# Substitutions in a minibinder against a notothenioid dehydrogenase

The starting design was a helical, 91-residue minibinder against trans-1,2-dihydrobenzene-1,2-diol dehydrogenase from Notothenioidei. Nothing was measured: all structures and outcomes here are computed predictions.

Target sequence: MATRWGICSSGKISHDFTVALKTLPPEDHQVVAVAARELEDAQQFATKHSISRVYGSYEELARDPDIDVVYIGVIHPYHLSTCLLFTNAKKNVLCEKPLAMNTKKMKEILSSAKRNDVFLMEKMASTEAVASDFVFKWSKEQTELFIKLRGGNDTLFTGAKHSASVGWRKILEEMGLQGKVTPLQAKKKWDNLKKKYKDCKYPGSGEGVSGKPTAAS

Starting binder: QEERELFEKVFDSFYSSFYDYFSRLAKKVGISEFDKREIEDKLVDIVYNGGDDEALEKYISKFNPEERRKLKRPMRIMLAAVKVSMILLRQ

In silico complex, binder last:
Amino acid sequence: MATRWGICSSGKISHDFTVALKTLPPEDHQVVAVAARELEDAQQFATKHSISRVYGSYEELARDPDIDVVYIGVIHPYHLSTCLLFTNAKKNVLCEKPLAMNTKKMKEILSSAKRNDVFLMEKMASTEAVASDFVFKWSKEQTELFIKLRGGNDTLFTGAKHSASVGWRKILEEMGLQGKVTPLQAKKKWDNLKKKYKDCKYPGSGEGVSGKPTAAS
Amino acid sequence: QEERELFEKVFDSFYSSFYDYFSRLAKKVGISEFDKREIEDKLVDIVYNGGDDEALEKYISKFNPEERRKLKRPMRIMLAAVKVSMILLRQ
Repeated sequence: MATRWGICSSGKISHDFTVALKTLPPEDHQVVAVAARELEDAQQFATKHSISRVYGSYEELARDPDIDVVYIGVIHPYHLSTCLLFTNAKKNVLCEKPLAMNTKKMKEILSSAKRNDVFLMEKMASTEAVASDFVFKWSKEQTELFIKLRGGNDTLFTGAKHSASVGWRKILEEMGLQGKVTPLQAKKKWDNLKKKYKDCKYPGSGEGVSGKPTAAS
Repeated sequence: QEERELFEKVFDSFYSSFYDYFSRLAKKVGISEFDKREIEDKLVDIVYNGGDDEALEKYISKFNPEERRKLKRPMRIMLAAVKVSMILLRQ
């Protein structure tokens, strides 16, 4: 059955999201409703994107029983109130970044999602958000434990038939970092540690591209 | 390629939210740690290798229809969010 999307807000960001979402197979995803603070704005958006149900309030969207997930495209000052509206109505939520501007508001939103057994996700924001603030910071103690555990699980990485992600997942579980660090991030951390501690083993440049430019990514 | 690296960054940005939800669901439904890990590994494989969620059906067919919906719906939402984010970032 297709996932049924409701669009909260009729602005430019919601337009761009809806255009992109409608490129996915309609058997998988359908945009079924839109709401705006002014019914006329929601109607214009619905006509443009061929959306069948139209509401002049977000509360009406929250009461629609035929919606699986709400995309929240309002400007960030309204993220707390709109996230709570939809999570309290037991809707799954995809909300634009930033989800909240402070820790207290963030905990409120996450607590509502947990209490109502719904999936809430913060959509990946602009390139600045990708570049910075939510990268996991490894403490010295965590780095030391990570190195110890990687060494103790060498058989999961020595060319055995195991997926490398299985080995990294096991290490992350033992560290209590499940859900905070991905297996890919663990692999990248390990590769970086190897370069820092093993440069003297490769007196010539053994890697292909040793030049700069990708440091900013 | 650069496309792959961007895709990995997009997926990593959503992983924590999905993992948190899935962990809550697994505890509520009584999913064994073995089954939870298999489902997670298959989801990661689908995301990185381009499969669809039909390949996941084998690993969730043992659950009742309500439980299967609660598993598949957030996964489909996350996959859609990744795909949409990639489309928008290329533009």

The binder sat mainly on its first and fourth helices. Along helix 1, F14, S17, F18 and Y21 covered the target's V118 to K123 stretch, while D12 and Y15 met target T182. On helix 4, I77, A81 and V84 lay against a hydrophobic target surface including W5, F17 and L94. Helix 2 added salt bridges to target R169 and E173.

Each trial modified the current lead, the best design at that point, and its substitutions were kept only if they improved on it. Below, residues belong to the binder unless labelled as the target's.

## Trial 1: S16Q and A80W

S16 grazed target G179, and A80 rested on target H29. After S16Q and A80W, the modelled interface was plausibly much less stable.

Q16 hydrogen-bonded to the backbone of target K180 and W80 added target L24, but F18 and P74 lost target F119. Accommodating the larger side chains may have disturbed packing elsewhere.

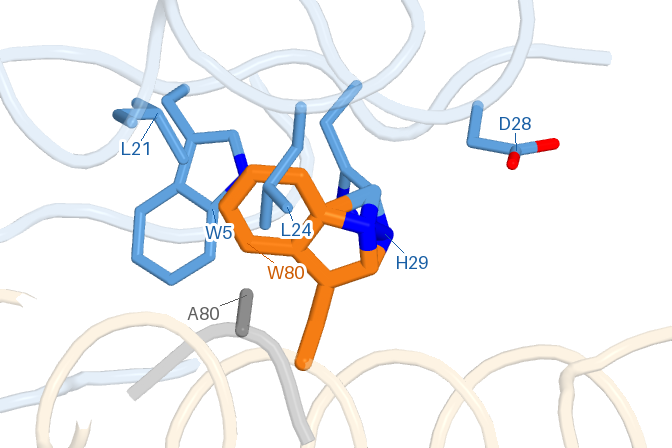
A80W, with the old side chain gray, the new one orange, and target residues including L24 and H29 blue. Here and below, any dashes link polar atoms that lie close in one sampled model; only those that persist from model to model count as bonds in the text.

## Trial 2: Y19T, R73Y and P74V

Y19 hydrogen-bonded to target Q178, R73 formed a salt bridge with target D68, and P74 touched target F119. Predicted binding was about unchanged from the current lead.

T19 had no steady contact, Y73 only brushed the target, and V74 kept target F119. Neither lost polar interaction appeared essential.

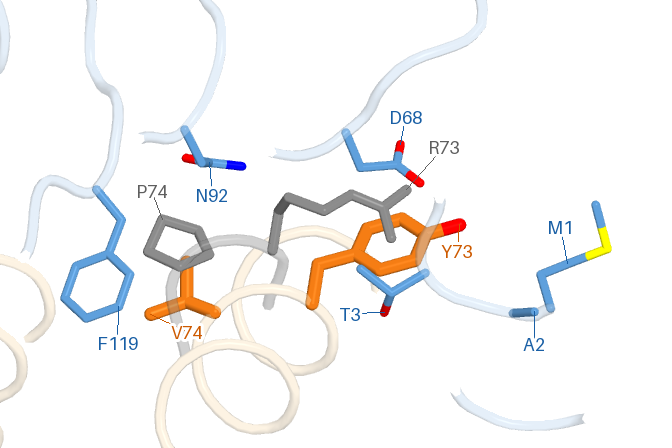
R73Y and P74V near target D68 and F119.

## Trial 3: V44I and A80F

V44, on helix 2, had no consistent partner, while A80 touched target H29. Placed in the current lead, V44I and A80F seemed inconsequential for predicted binding.

I44 reached target S165 and R169, and F80 met target W5, L21, L24 and H29. Losses elsewhere, including M78 against target M121, may have offset this extra packing.

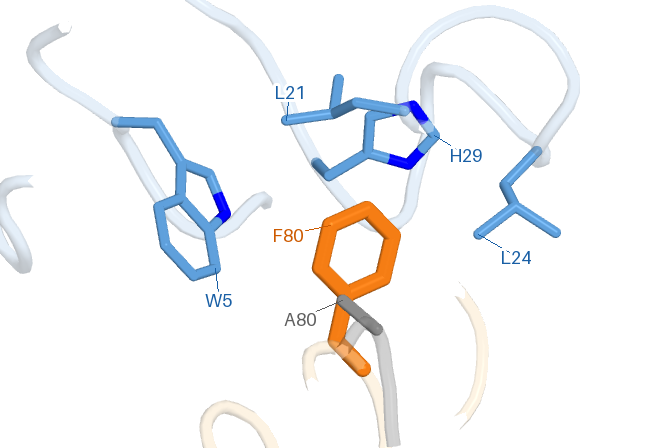
A80F among target W5, L21, L24 and H29.

## Trial 4: S16T and R73L

S16 skimmed target G179, and R73 paired with target D68. The variant's predicted engagement with the target likely faded.

T16 grazed target T182, L73 met target D68 without a salt bridge, and Y19 lost its hydrogen bond. Leucine is a poor partner for a carboxylate, but trial 2 had tolerated losing that bridge, so its loss alone seemed an insufficient explanation.

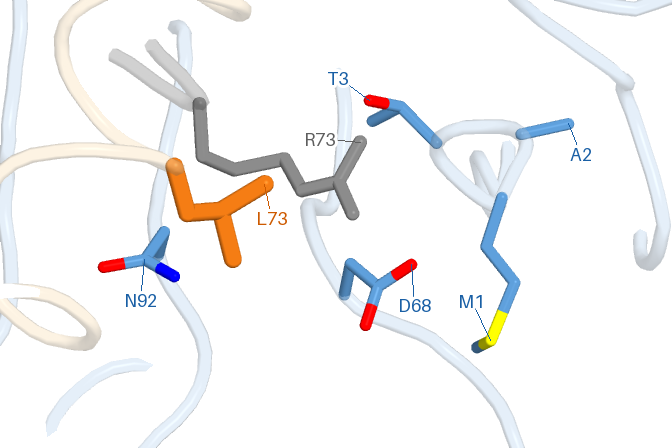
R73L beside target T3, D68 and N92.

## Trial 5: S17P, F18I and R76E

S17 lay against target M121 and F18 against target F119, while R76 hydrogen-bonded to the backbone of target M1. With all three replaced, the computed interface was plausibly less stable.

The binder shifted, bringing P17 onto target F119 and leaving I18 and E76 with marginal contacts. Proline lacks the amide hydrogen that a helix uses for bonding, and may have distorted this contact face.

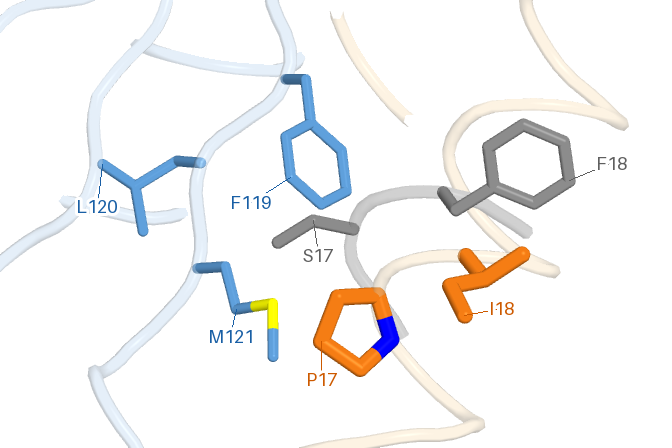
S17P and F18I near target F119 and M121, with the old binder overlaid on the new pose.

## Trial 6: K9F and I77F

K9 touched target V130, and I77 nestled among target W5, V69, N92 and F119. The prediction was for weaker binding than the current lead's.

F9 added target A131, while F77 exchanged target W5 for T3. A rigid ring may have fitted this site less well than branched isoleucine, though K9F could also have been responsible.

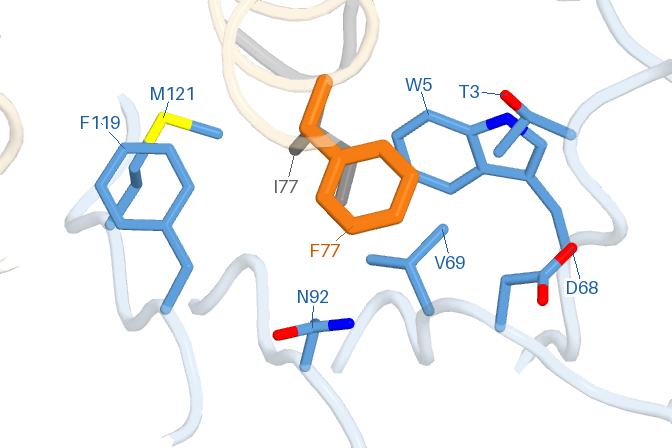
I77F among target T3, W5, V69, N92 and F119.

## Trial 7: S13L and Y15S

On helix 1, S13 contacted target M124 and Y15 contacted target T182. Together, S13L and Y15S seemed unfavorable to predicted binding.

L13 kept its partner, but S15 scarcely reached the target. The binder moved, and F18 and Y19 lost contacts. The tyrosine ring may have helped brace the helix against the target loop.

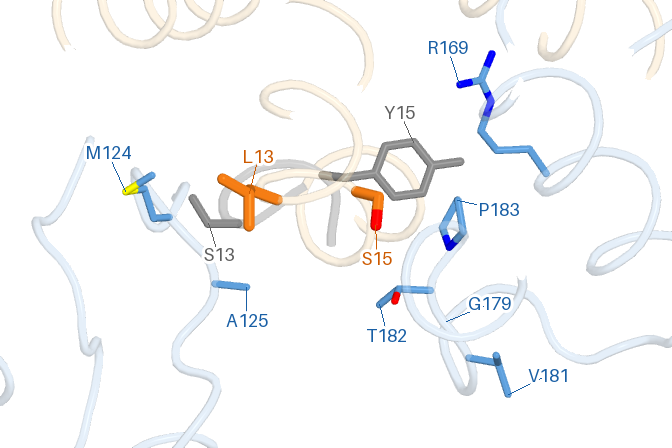
S13L and Y15S near target M124, T182 and P183.

## Trial 8: K9A and R73K

K9 leaned on target V130, and R73 formed its salt bridge with target D68. This variant's modelled engagement likely weakened.

A9 made only glancing contacts. K73 preserved the bridge but sat near the positive target R4. Reduced packing, charge repulsion or both could have contributed.

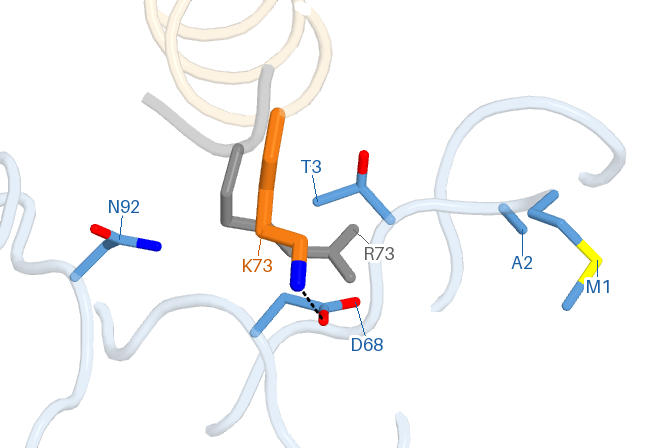
R73K beside target T3, D68 and N92.

## Trial 9: F14M, R24K and A81G

F14 covered target M121, E122 and K123, R24 hydrogen-bonded to the backbone of target V118, and A81 touched target L94. After these substitutions, the predicted interface was plausibly less stable.

M14 still reached target M121, but K24 lost the hydrogen bond and faced the like-charged target K114. G81 made little contact. Glycine may have both left a gap and loosened helix 4.

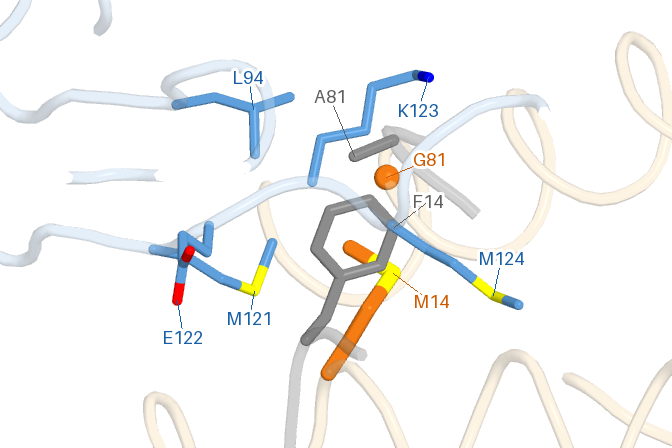
F14M and A81G near target L94, M121 and K123.

## Trial 10: M78D and A81V

On helix 4, M78 rested on target M121 and A81 on target L94. Computed binding was greatly weakened relative to the current lead.

D78 hardly engaged the target, and although V81 added target M121, F18 and P74 lost target F119. Placing a carboxylate among nonpolar side chains probably cost hydration without supplying a charged partner.

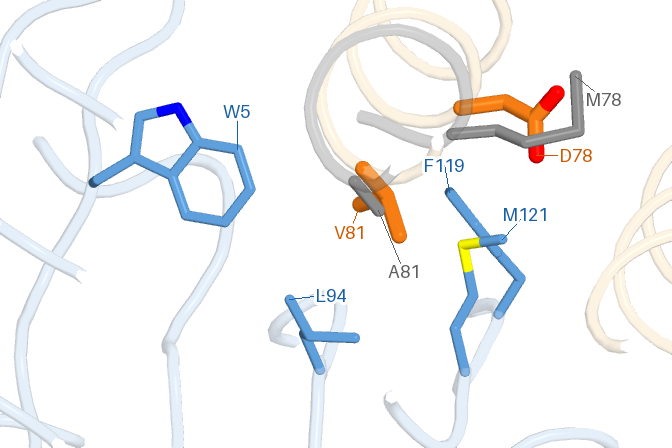
M78D and A81V near target L94, F119 and M121.

## Trial 11: F14L and S85D

F14 spanned target M121 to K123, while S85 brushed target K123 and M124. In the current lead, F14L and S85D appeared unfavorable to modelled binding.

D85 gained a salt bridge to target K123, but L14 retained only target M121. The new charge pair may not have compensated for losing the broad aromatic surface.

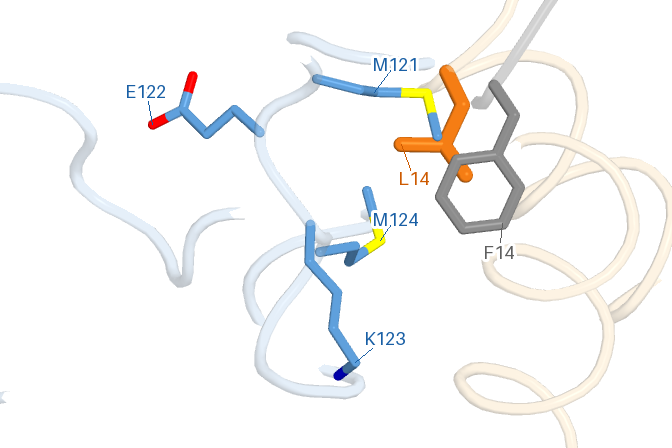
F14L against target M121, E122 and K123.

## Trial 12: E8S and S23P

On helix 1, E8 touched target L184, and S23 had no lasting target contact. After E8S and S23P, the predicted interface was plausibly more stable, and this variant became the current lead.

S8 kept target L184, and P23 still had no steady partner. The binder shifted, however: K9 gained target M124 and a backbone-to-backbone hydrogen bond with target A125, and D12 reached target L184. Meanwhile, F18 lost its packing against target F119, and D41 its salt bridge to target R169. The benefit may have come from reseating helix 1, but neither substitution was tested alone.

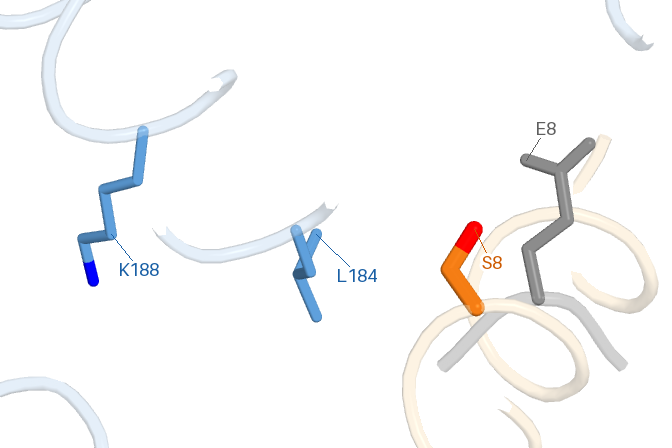
E8S beside target L184 and K188.

## Trial 13: L6R, V84A and I87A

In the current lead, L6 grazed target M124, V84 contacted target F17, A20, L21 and L24, and I87 touched target A20. Predicted binding improved, and all three substitutions were carried forward with E8S and S23P.

R6 settled against target M124, A84 met target W5 and F17, and A87 met target A20 and L24. Small, helix-favoring alanines may have let helix 4 fit the target more closely, although arginine's long side chain could also have helped.

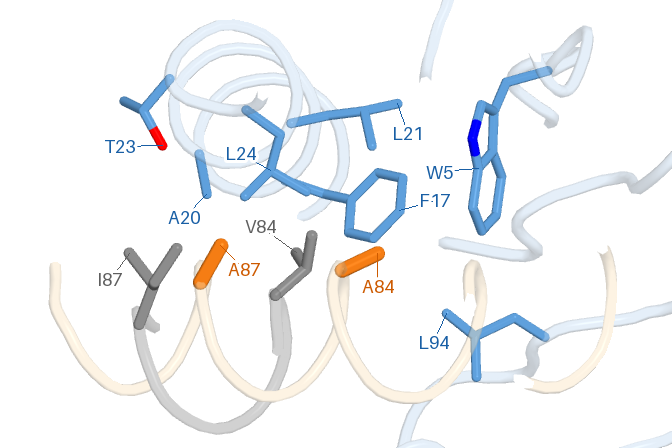
V84A and I87A facing target W5, F17, A20 and L24.

## Trial 14: F18Y, Y48S and A81Y

F18 now only skimmed target F119, Y48 rested on target S165, and A81 lightly touched the patch around target L94. These substitutions seemed strongly unfavorable to predicted binding.

Y18 and S48 had no steady contacts, while Y81 reached target F17, L94, M121 and K123. The binder moved, and K9 lost its backbone bond. Bulk at position 81 may have levered the binder out of place.

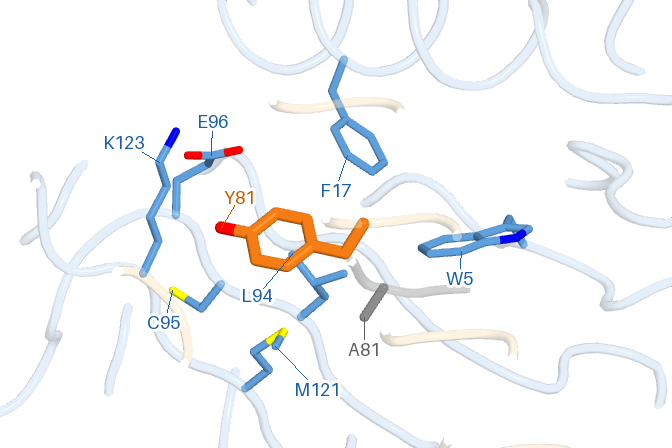
A81Y among target F17, L94, M121 and K123.

## Trial 15: Y15N, E40D and A80P

Y15 lay against target R169, T182 and P183, E40 brushed target Q178, and A80 touched target T3. The variant's computed engagement likely fell sharply.

The binder could not be placed reliably, so contacts offered no explanation. Loss of the tyrosine ring and a proline within helix 4 were both plausible causes.

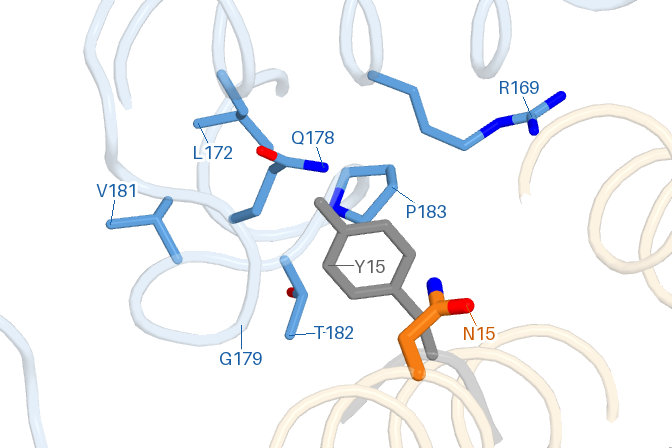
Y15N near target R169, T182 and P183, with the variant overlaid on the earlier pose.

## Trial 16: E40T, R76L and I77E

E40 grazed target Q178, R76 hydrogen-bonded to the backbone of target M1, and I77 contacted target D68 and N92. With these replaced, the modelled interface was plausibly far less stable.

T40 had no steady partner, and L76 lost the hydrogen bond. E77 hydrogen-bonded to target N92 but put a negative charge beside target D68, and that repulsion may have outweighed the new bond.

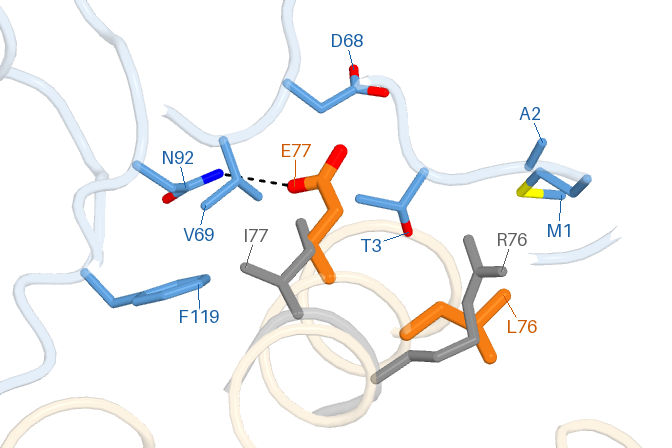
R76L and I77E near target M1, D68 and N92.

## Trial 17: R24Y, R37T and M78K

R24 formed a salt bridge with target D117, R37 brushed target E173 and Q178, and M78 lay on target F119. Binding was predicted to be much weaker than the current lead's.

Y24 traded the bridge for a hydrogen bond to the backbone of target K114, and T37 had no steady contact. K78 stayed on target F119, but the binder shifted, costing S8 and K9 contacts. As in trial 10, a charge at position 78 may have suited the nonpolar surface poorly.

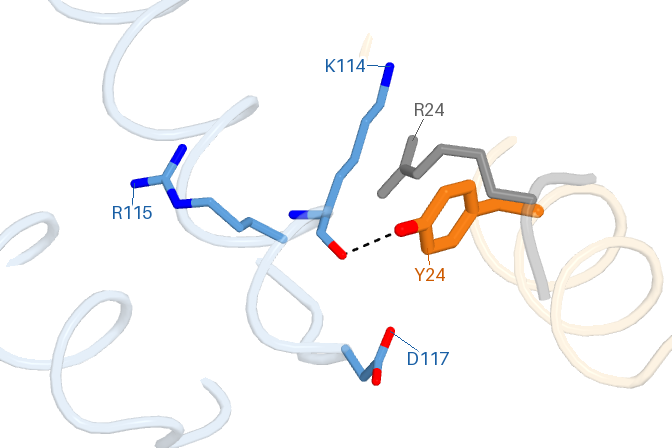
R24Y near target K114 and D117, with the old binder overlaid on the new pose.

## Trial 18: D12T, Y48M and M78Y

D12 hydrogen-bonded to target T182 and the backbone of target L184, Y48 touched target S165, and M78 touched target F119. In the current lead, this combination seemed highly unfavorable to computed binding.

T12 and M48 lost steady contact as the binder moved, while Y78 met target F119 and M121. Threonine probably could not replace the carboxylate's hydrogen bonds, though the other substitutions may have shared the cost.

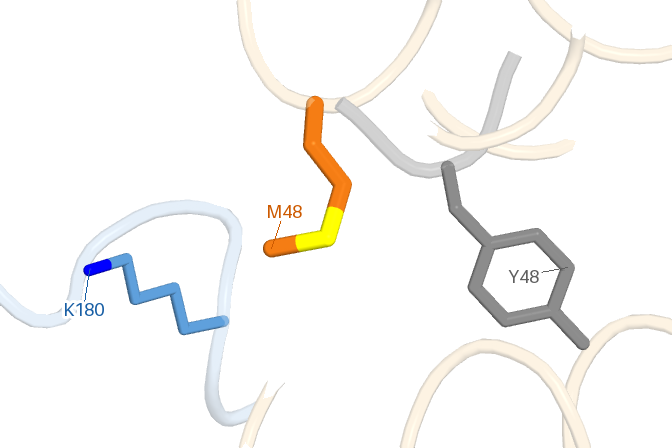
Y48M and target K180, with the old binder overlaid on the new pose.

## The resulting design

The best predicted design came from trial 13 and carried L6R, E8S, S23P, V84A and I87A. Its interface was modelled with confidence.

Final binder: QEERERFSKVFDSFYSSFYDYFPRLAKKVGISEFDKREIEDKLVDIVYNGGDDEALEKYISKFNPEERRKLKRPMRIMLAAVKASMALLRQ

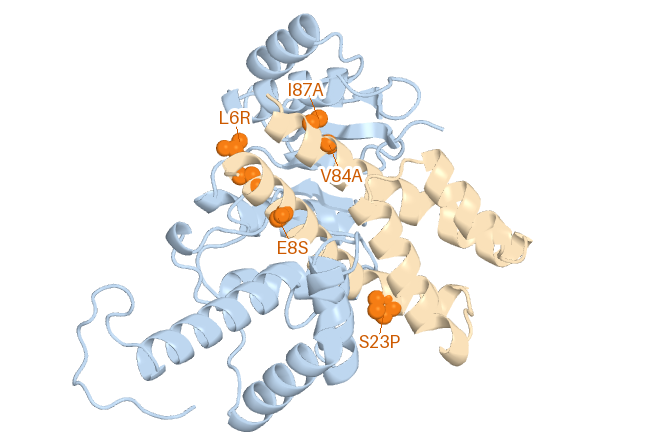
The final complex, with the target pale blue, the binder pale orange, and side chains that differ from the start as orange spheres.

## What this target wants from a binder

Every trial combined substitutions, so preferences at single positions are inferences. On helix 1, the predictions favored a carboxylate at position 12 for target T182 and L184, and aromatic rings at 14 and 15 for target M121 and the T182 loop. They also favored long basic side chains at 6 and 9 alongside target M124, and arginine at 24 near target D117. On helix 2, they favored keeping tyrosine at 48 by target S165.

On helix 4, the predictions favored medium-sized nonpolar residues, I77 and M78, followed by alanines at 81, 84 and 87 facing the target's hydrophobic surface. Position 80 tolerated phenylalanine in the starting design, without evident gain.

The predictions disfavored designs with an acid at 77, a charge or tyrosine at 78, tryptophan at 80, or glycine or larger side chains at 81. Proline appeared in poorer designs at contact positions 17 and 80, but was accommodated at 23, which had no steady target contact. Overall, the predictions favored keeping helices 1 and 4 seated together over adding local contacts at their expense.